An exposed strand edge poses a double chemical problem: a binder must replace the water around its backbone groups with hydrogen bonds, while also accommodating the mixture of greasy and charged side chains nearby. Our target, an OmpA-like domain-containing protein from Alphaproteobacteria, presents such a site.

Target sequence: MYFGFDKYNLTPEAQSVIDQIVAETNNALSVVGHTDTSGSNAYNQALGQRRADAVSNALTAQGKELCSAMSKGETDLAVATGDGVREPLNRRAVVAGC

The starting design is a 74-residue minibinder: MKTIRRKSKDYTFRILLDEDNNILSIKIKIRDKNGKPLYVLFDDPEALERFAKGATPETIAELAVEVARKELEQ

The two are predicted to dock like this:
């Protein structure tokens, strides 16, 4: 799930993906929150965790089990950038079966 | 609103469009080599702008799927 700059709220579309996951899979789930490189490492670690928490709380509210809900902050980029770069494709929470 | 859906061996996607054919969201489900699902949603306007350069919904979906596949390679 991809987020706007400095945001961690779930959209109606994100809520619909949560519903799909609940309906379609019996897996426990891992959630990892990520940021782009804009902002400090400490700030982005916390922001990534807020992203992971938003997604994982919506999943557990519908009875899903989690393997983990963690943040990697800016340390694991989907699109390689230098430091201090806004990149919408790095601002994400990844939900995978575990 | 209208939805474009495609299914292949490795993935499915759905593109949600408004009345003016602007992309509102792209939902992708793919599976890793062990069959575990990975769910990807693009609904951020800034991210969707990256895919709007595709000429067709199919081209846009292929770009989005390639981004999603990179998550499996990590």
């Amino acid at each position: 799930m991809y987020f706007g700059f400095d945001k961690y709220n779930l959209t109606p579309e994100a809520q619909s993906v949560i519903d799909q996951i609940v309906a379609e899979t019996n897996n426990a789930l891992s959630v990892v929150g990520h940021t782009d490189t804009s902002g400090s490492n400490a700030y982005n670690q916390a922001l990534g965790q807020r992203r992971a928490d938003a997604v994982s709380n919506a999943l557990t509210a519908q009875g899903k089990e989690l393997c983990s809900a963690m943040s990697k902050g800016e340390t694991d980029l989907a699109v390689a950038t230098g430091d201090g770069v806004r990149e919408p494709l790095n601002r994400r929470a990844v939900v995978a079966g575990c | 609103m209208k939805t474009i859906r495609r299914k292949s061996k490795d993935y499915t996607f759905r593109i949600l469009l408004d009345e003016d054919n602007n992309i509102l969201s792209i939902k992708i489900k793919i599976r890793d080599k062990n069959g575990k699902p990975l769910y990807v949603l693009f609904d951020d306007p800034e991210a969707l702008e990256r895919f709007a350069k595709g000429a067709t919904p199919e081209t846009i979906a292929e770009l989005a799927v390639e981004v999603a596949r990179k998550e499996l390679e990590q």

Every structure and binding effect here comes from a computational prediction, not from a measurement. Initially, the binder's fourth strand, residues 36 to 42, forms backbone hydrogen bonds with target Tyr2, Val95 and Gly97. Mutations are always in the binder, and each design is compared with the baseline, the best design so far.

## Design 1: Position 50

Arg50 to Ile leaves predicted binding about the same. In the binder's first helix, arginine forms a salt bridge with target Glu87, whereas isoleucine rests against target Leu89. A nonpolar contact may compensate for the lost charge pair. The starting design remains the baseline.

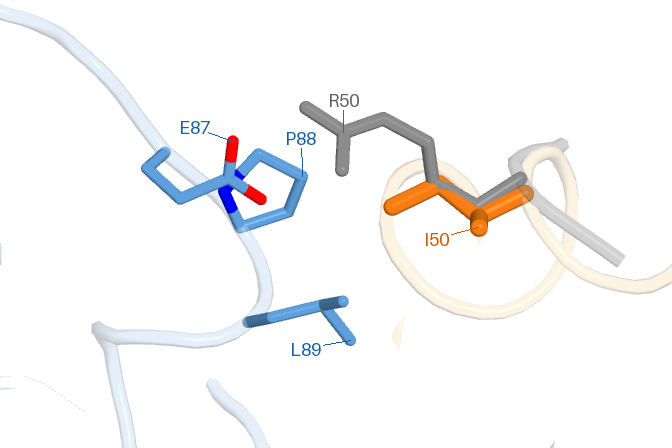
Arg50 to Ile near target Glu87, Pro88 and Leu89, with the old side chain gray, the new one orange and target residues blue. These views use one predicted model apiece and draw its polar contacts as dashes; the text follows the consensus of the predictions, so the two can differ.

## Design 2: Positions 16, 38 and 47

Leu16 to Asn, Leu38 to Trp and Ala47 to Met together give a predicted loss. Trp38 reaches target Val94 as well as Ala96, Met47 meets target Tyr2, Pro88 and Leu89, and Asn16 has no lasting partner. However, binder Pro37 loses its backbone hydrogen bond to target Gly97. Added bulk may disturb the strand pairing, though no single mutation can be blamed.

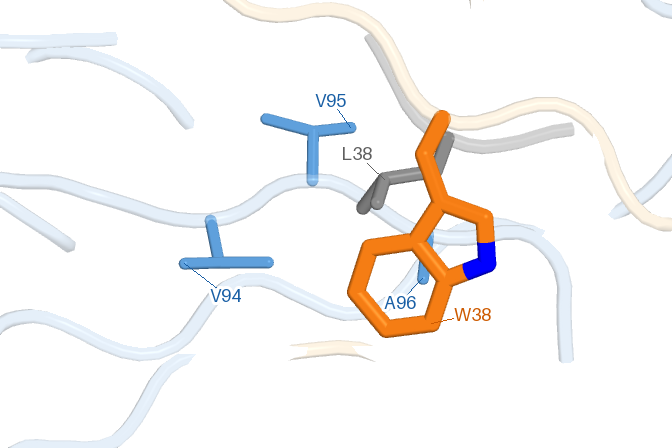
Leu38 to Trp beside target Val94, Val95 and Ala96.

## Design 3: Positions 27, 46 and 71

With Lys27 to Ser, Glu46 to Ser and Glu71 to Phe, predicted binding is far weaker. The original lysine hydrogen-bonds to target Ser16, and the glutamates pair with target Arg91 and Arg92, respectively. Removing these polar links together may be too costly, but the variant cannot be placed reliably, so its contacts are unknown.

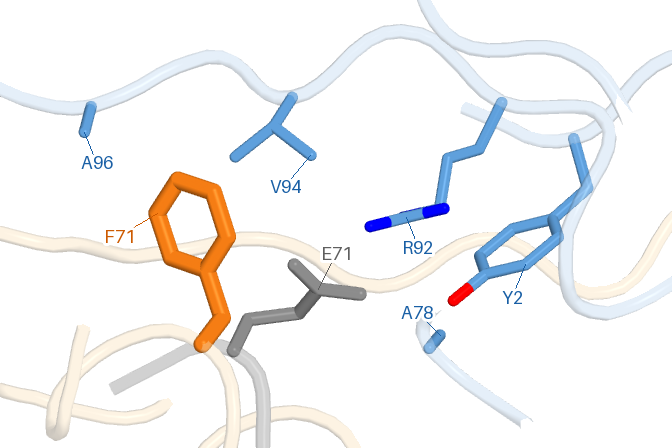
Glu71 to Phe, overlaid on the earlier design's pose, near target Arg92 and Val94.

## Design 4: Position 71

Glu71 to Gly is neither favored nor disfavored by the calculation. Glutamate, in the binder's second helix, lies against target Val94 and forms a salt bridge with Arg92; glycine only grazes the target. That bridge therefore seems dispensable, perhaps because binder Tyr39 gains a hydrogen bond to target Glu24. The baseline stays.

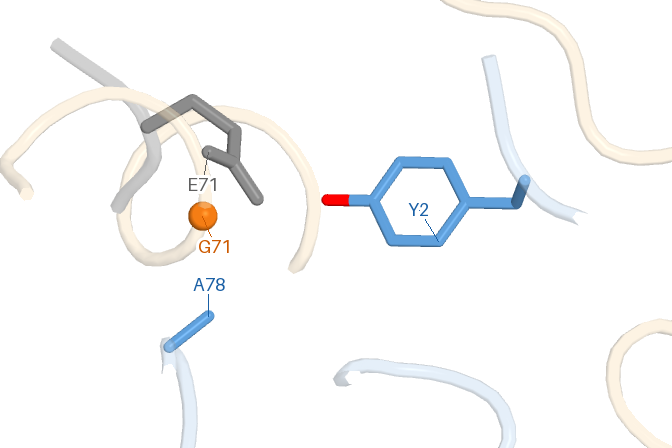
Glu71 to Gly near target Tyr2 and Ala78, with the old binder overlaid on the new pose.

## Design 5: Positions 29, 38 and 70

The combination of Lys29 to Leu, Leu38 to Met and Lys70 to Met is inferior by the score. Leucine in the third strand cannot keep lysine's salt bridge to target Glu24. Met38 adds contact with target Val94, while position 70 still just brushes target Ala78. The missing charge pair is a plausible cause, although it is not tested alone.

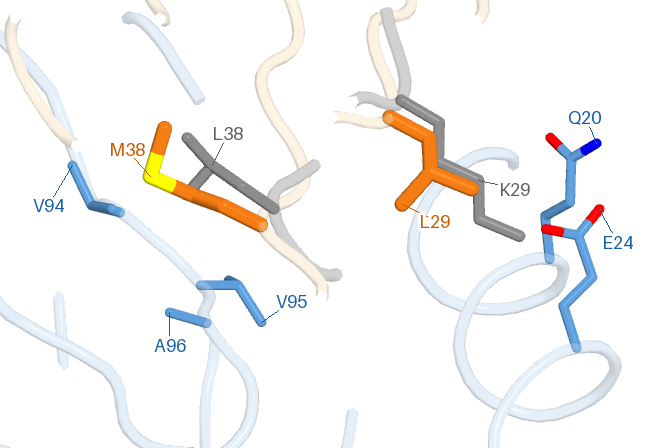
Leu38 to Met and Lys29 to Leu, with target Glu24, Val94 and Ala96.

## Design 6: Positions 29, 46 and 47

Lys29 to His, Glu46 to Asp and Ala47 to Leu come out behind in the prediction. Histidine, shorter than lysine and mostly neutral, hardly reaches target Glu24. Asp46 keeps the bridge to target Arg91 but leaves Pro88, while Leu47 settles against target Pro88 and Leu89. Again, new nonpolar contact apparently fails to cover the losses.

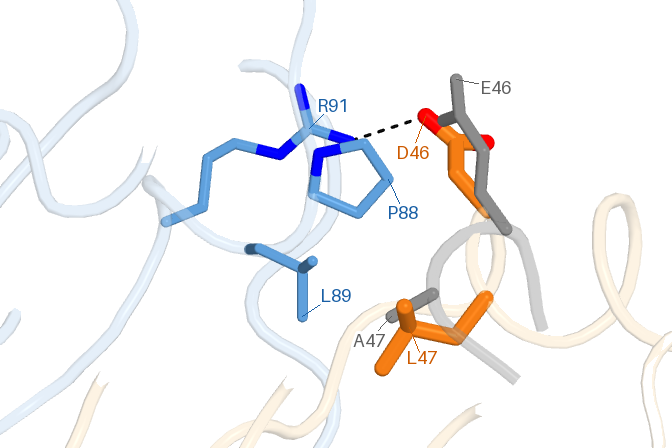
Glu46 to Asp and Ala47 to Leu beside target Pro88, Leu89 and Arg91.

## Design 7: Positions 40 and 41

Val40 to Gln with Leu41 to Phe yields a predicted gain. Both sit in the pairing strand. Glutamine preserves valine's contact with target Tyr2 and adds a hydrogen bond to it, which valine's side chain cannot make. Phenylalanine keeps leucine's partners, target Met1, Glu13, Ala14 and Val17. The amide is the more obvious explanation, but the mutations arrive together. Both enter the baseline.

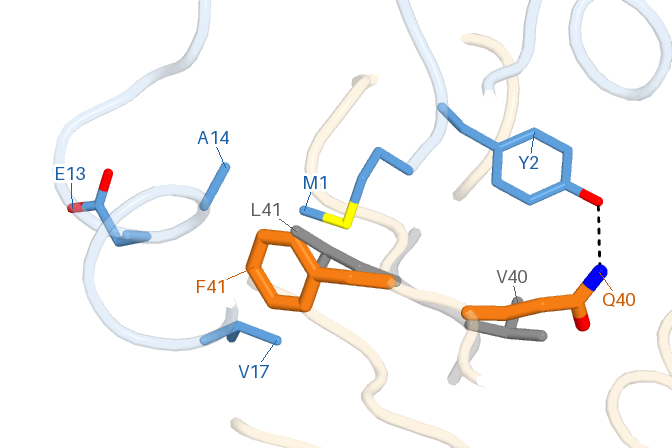
Leu41 to Phe and Val40 to Gln, with target Met1, Tyr2, Glu13, Ala14 and Val17.

## Design 8: Position 40

Gln40 to Asp is strongly disfavored by the calculation. No reliable binding arrangement emerges, so we can reason only from glutamine's contact and hydrogen bond with target Tyr2. Aspartate is shorter, charged and unable to donate a side-chain hydrogen bond. Since valine is tolerated here, the cost of burying a charge seems likelier than the lost bond alone.

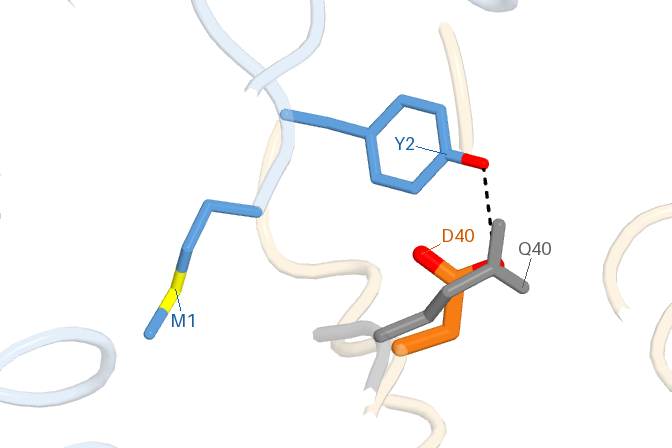
Gln40 to Asp beside target Met1 and Tyr2.

## Design 9: Positions 43 and 71

Asp43 to Pro and Glu71 to Ile bring a large predicted loss. In the baseline, the loop residue Asp43 hydrogen-bonds to target Thr11, and Glu71 pairs with target Arg92. The variant's placement is too uncertain to interpret. Proline removes a polar side chain and restricts the backbone, making it a suspect, but isoleucine may also contribute.

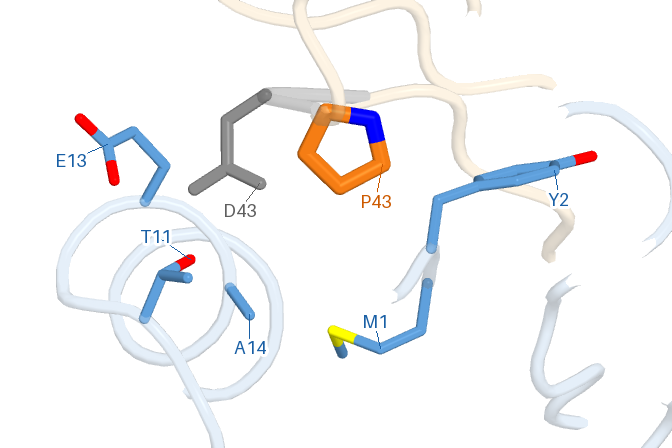
Asp43 to Pro near target Thr11 and Glu13.

## Design 10: Position 50

For Arg50 to Val, predicted binding is essentially unchanged. Valine gives up the salt bridge to target Glu87 and retains contact with target Leu89. As with isoleucine, the exposed charge pair seems to add little, perhaps because water competes well for both partners. The baseline keeps arginine.

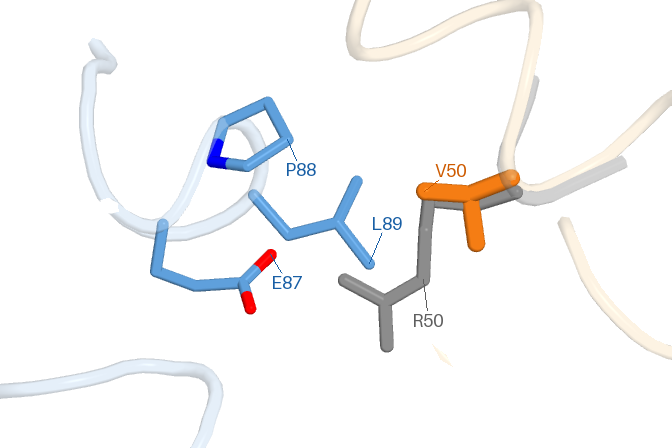
Arg50 to Val near target Glu87, Pro88 and Leu89.

## Design 11: Positions 28, 30 and 71

Ile28 to Val, Ile30 to Leu and Glu71 to Asp are superior by the score. The two third-strand positions make no persistent target contact before or after, and Asp71 retains glutamate's contacts with target Arg92 and Val94. Binder Gln40 switches its hydrogen bond from target Tyr2 to the Met1 backbone. These contacts do not clearly explain the gain. All three mutations are carried forward.

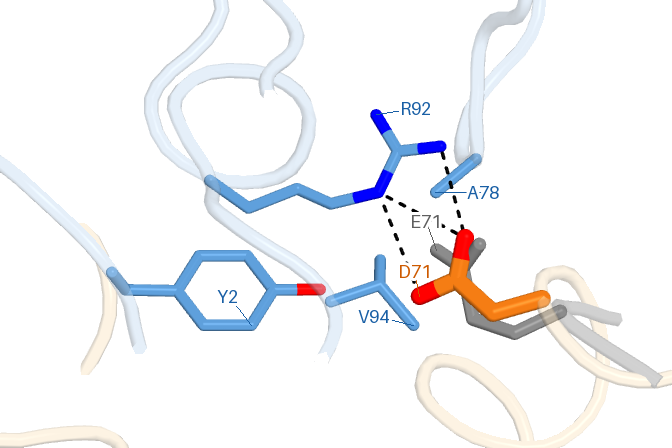
Glu71 to Asp beside target Arg92 and Val94.

## Design 12: Position 41

Phe41 to Leu, restoring the original residue, makes predicted binding stronger. Leucine touches the same target residues, Met1, Glu13, Ala14 and Val17, and keeps the backbone bond to Tyr2. Nearby, binder Lys27 gains a salt bridge to target Glu13, and binder Asp43 no longer brings its like charge so close to that glutamate. The smaller side chain may let its neighbors settle better, which also suggests that Gln40 drove the gain in design 7. Leu41 joins the baseline.

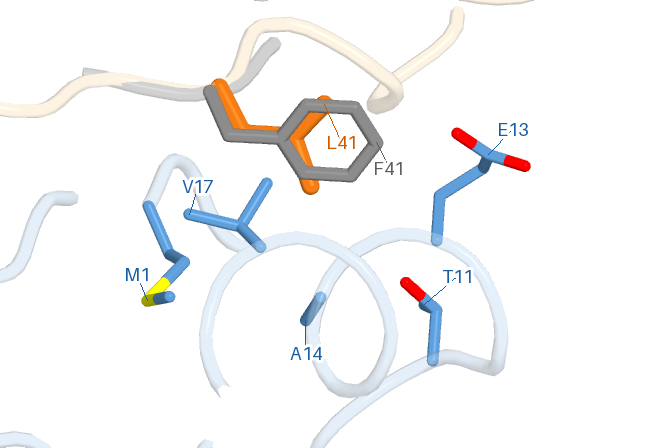
Phe41 to Leu among target Met1, Glu13, Ala14 and Val17.

## Design 13: Positions 42 and 43

Phe42 to Asp plus Asp43 to Asn falls far behind in the prediction. Phenylalanine ends the pairing strand against target Tyr2, and Asp43 bonds to target Thr11. Replacing an aromatic ring with a charge is the harsher change, since asparagine can still form hydrogen bonds. Without a dependable model of the complex, that explanation remains tentative.

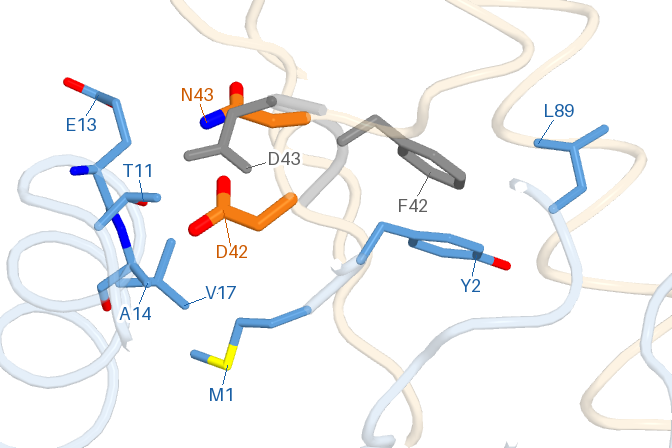
Asp43 to Asn and Phe42 to Asp, overlaid on the earlier design's pose, near target Tyr2 and Thr11.

## Design 14: Positions 25, 38 and 44

Predicted binding is much weaker with Ser25 to Ile, Leu38 to Met and Asp44 to Glu. Ile25 trades a hydrogen bond to target Glu13 for wider contact along that helix. Met38 loses target Ala96, and Glu44 leaves target Phe3 to pair with target Arg51 and Arg91. The whole binder shifts, so these new salt bridges may come at the expense of the overall fit.

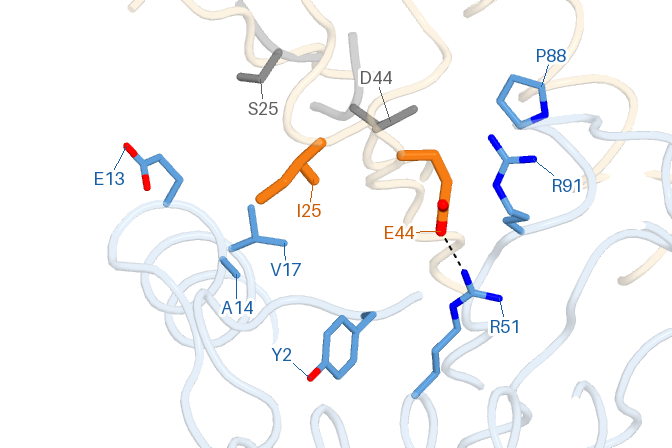
Asp44 to Glu and Ser25 to Ile, with target Glu13, Val17, Arg51 and Arg91.

## Design 15: Positions 37 and 41

Pro37 to Gln and Leu41 to Asn are disfavored by the calculation. Gln37 loses proline's contact with target Asn27 and its backbone bond to target Gly97. Asn41 keeps the backbone bond to target Tyr2 but loses Met1, and puts a polar amide against target Ala14 and Val17. Either mutation could loosen the strand.

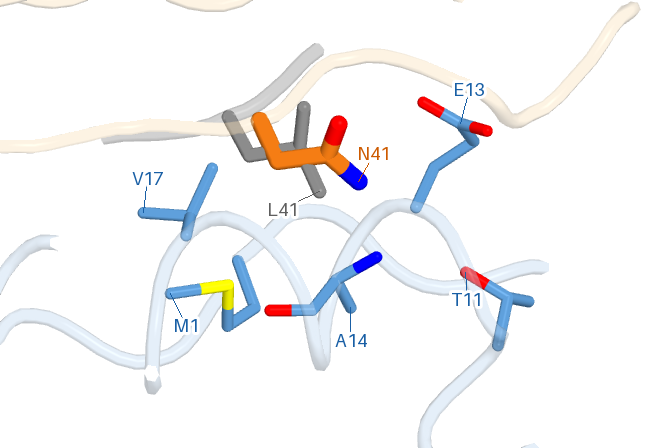
Leu41 to Asn among target Met1, Glu13, Ala14 and Val17.

## Design 16: Positions 16 and 46

A large predicted loss follows Leu16 to Phe and Glu46 to His. Position 16, in the second strand, goes from skimming target Glu13 to no regular contact. His46 still touches target Pro88 but lacks the negative charge to pair with Arg91. That lost bridge may matter, though phenylalanine could also disturb the binder's own structure.

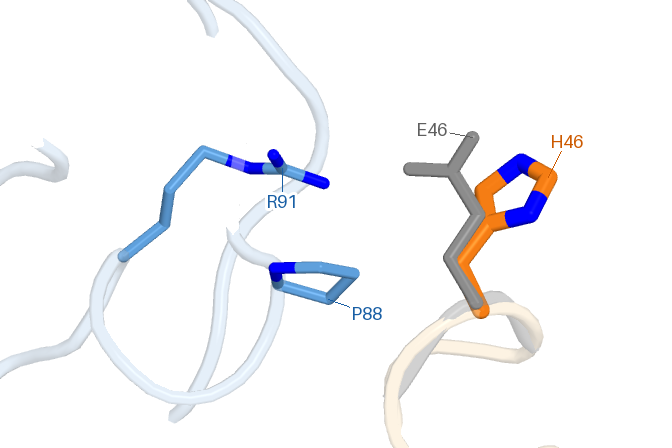
Glu46 to His beside target Pro88 and Arg91.

## Design 17: Positions 37, 39 and 40

Pro37 to Ile, Tyr39 to Phe and Gln40 to Pro are far inferior by the score. Positions 37 and 40 disengage, losing hydrogen bonds to the backbone of target Gly97, Met1 and Ala93. Phe39 still touches target Ile21 but lacks the hydroxyl that bonds to Glu24, and its backbone bond to Val95 disappears. Proline has no backbone NH and suits a strand's middle poorly, so it may help unravel the pairing.

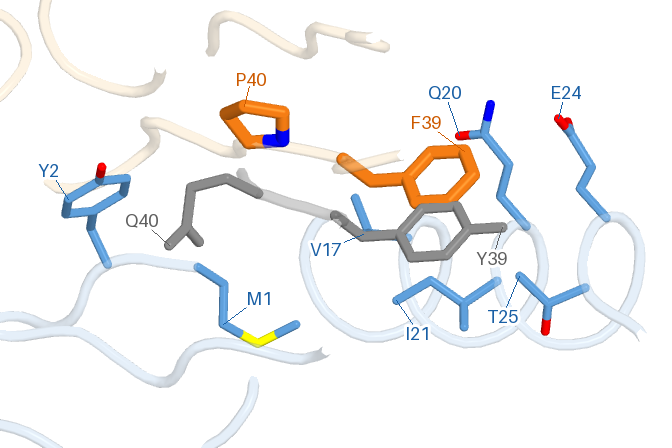
Tyr39 to Phe and Gln40 to Pro, with target Met1, Tyr2, Ile21 and Glu24.

## What this target wants

Design 12 is the best overall, with a confidently modelled interface and much stronger predicted binding than the start. It carries Ile28 to Val, Ile30 to Leu, Val40 to Gln and Glu71 to Asp.

Final sequence: MKTIRRKSKDYTFRILLDEDNNILSIKVKLRDKNGKPLYQLFDDPEALERFAKGATPETIAELAVEVARKDLEQ

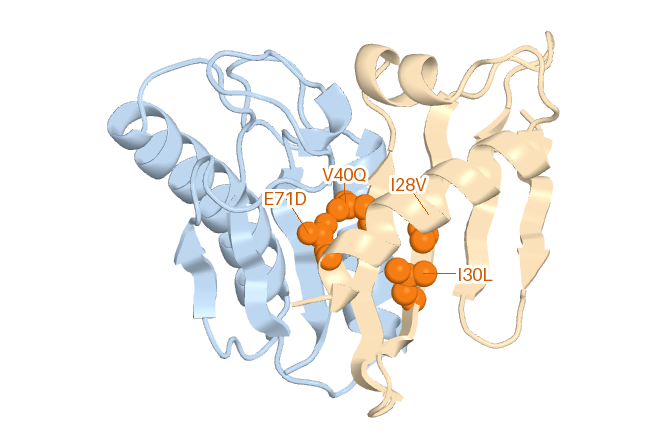
The final complex, with the target pale blue, the binder pale orange and side chains that differ from the start shown as orange spheres.

The predictions favor an intact binder strand, with Pro37, Tyr39 and Leu41 bonded to the backbone of target Gly97, Val95 and Tyr2. Position 40 does well with a neutral amide reaching the backbone of target Met1 and Ala93. At 41, leucine is preferred to phenylalanine against the target helix, and the favored designs keep a ring at 42 against target Tyr2.

Around this strand, they retain binder Lys27 facing target Glu13, Lys29 facing Glu24, Asp43 facing Thr11 and Glu46 facing Arg91, although this evidence comes from combined mutations. The salt bridges from binder positions 50 and 71 each appear dispensable.

The calculations argue most directly against aspartate at 40. More tentatively, they discourage proline at 40 or 43, a charge at 42, and extra bulk that gains side-chain contacts at the cost of backbone pairing.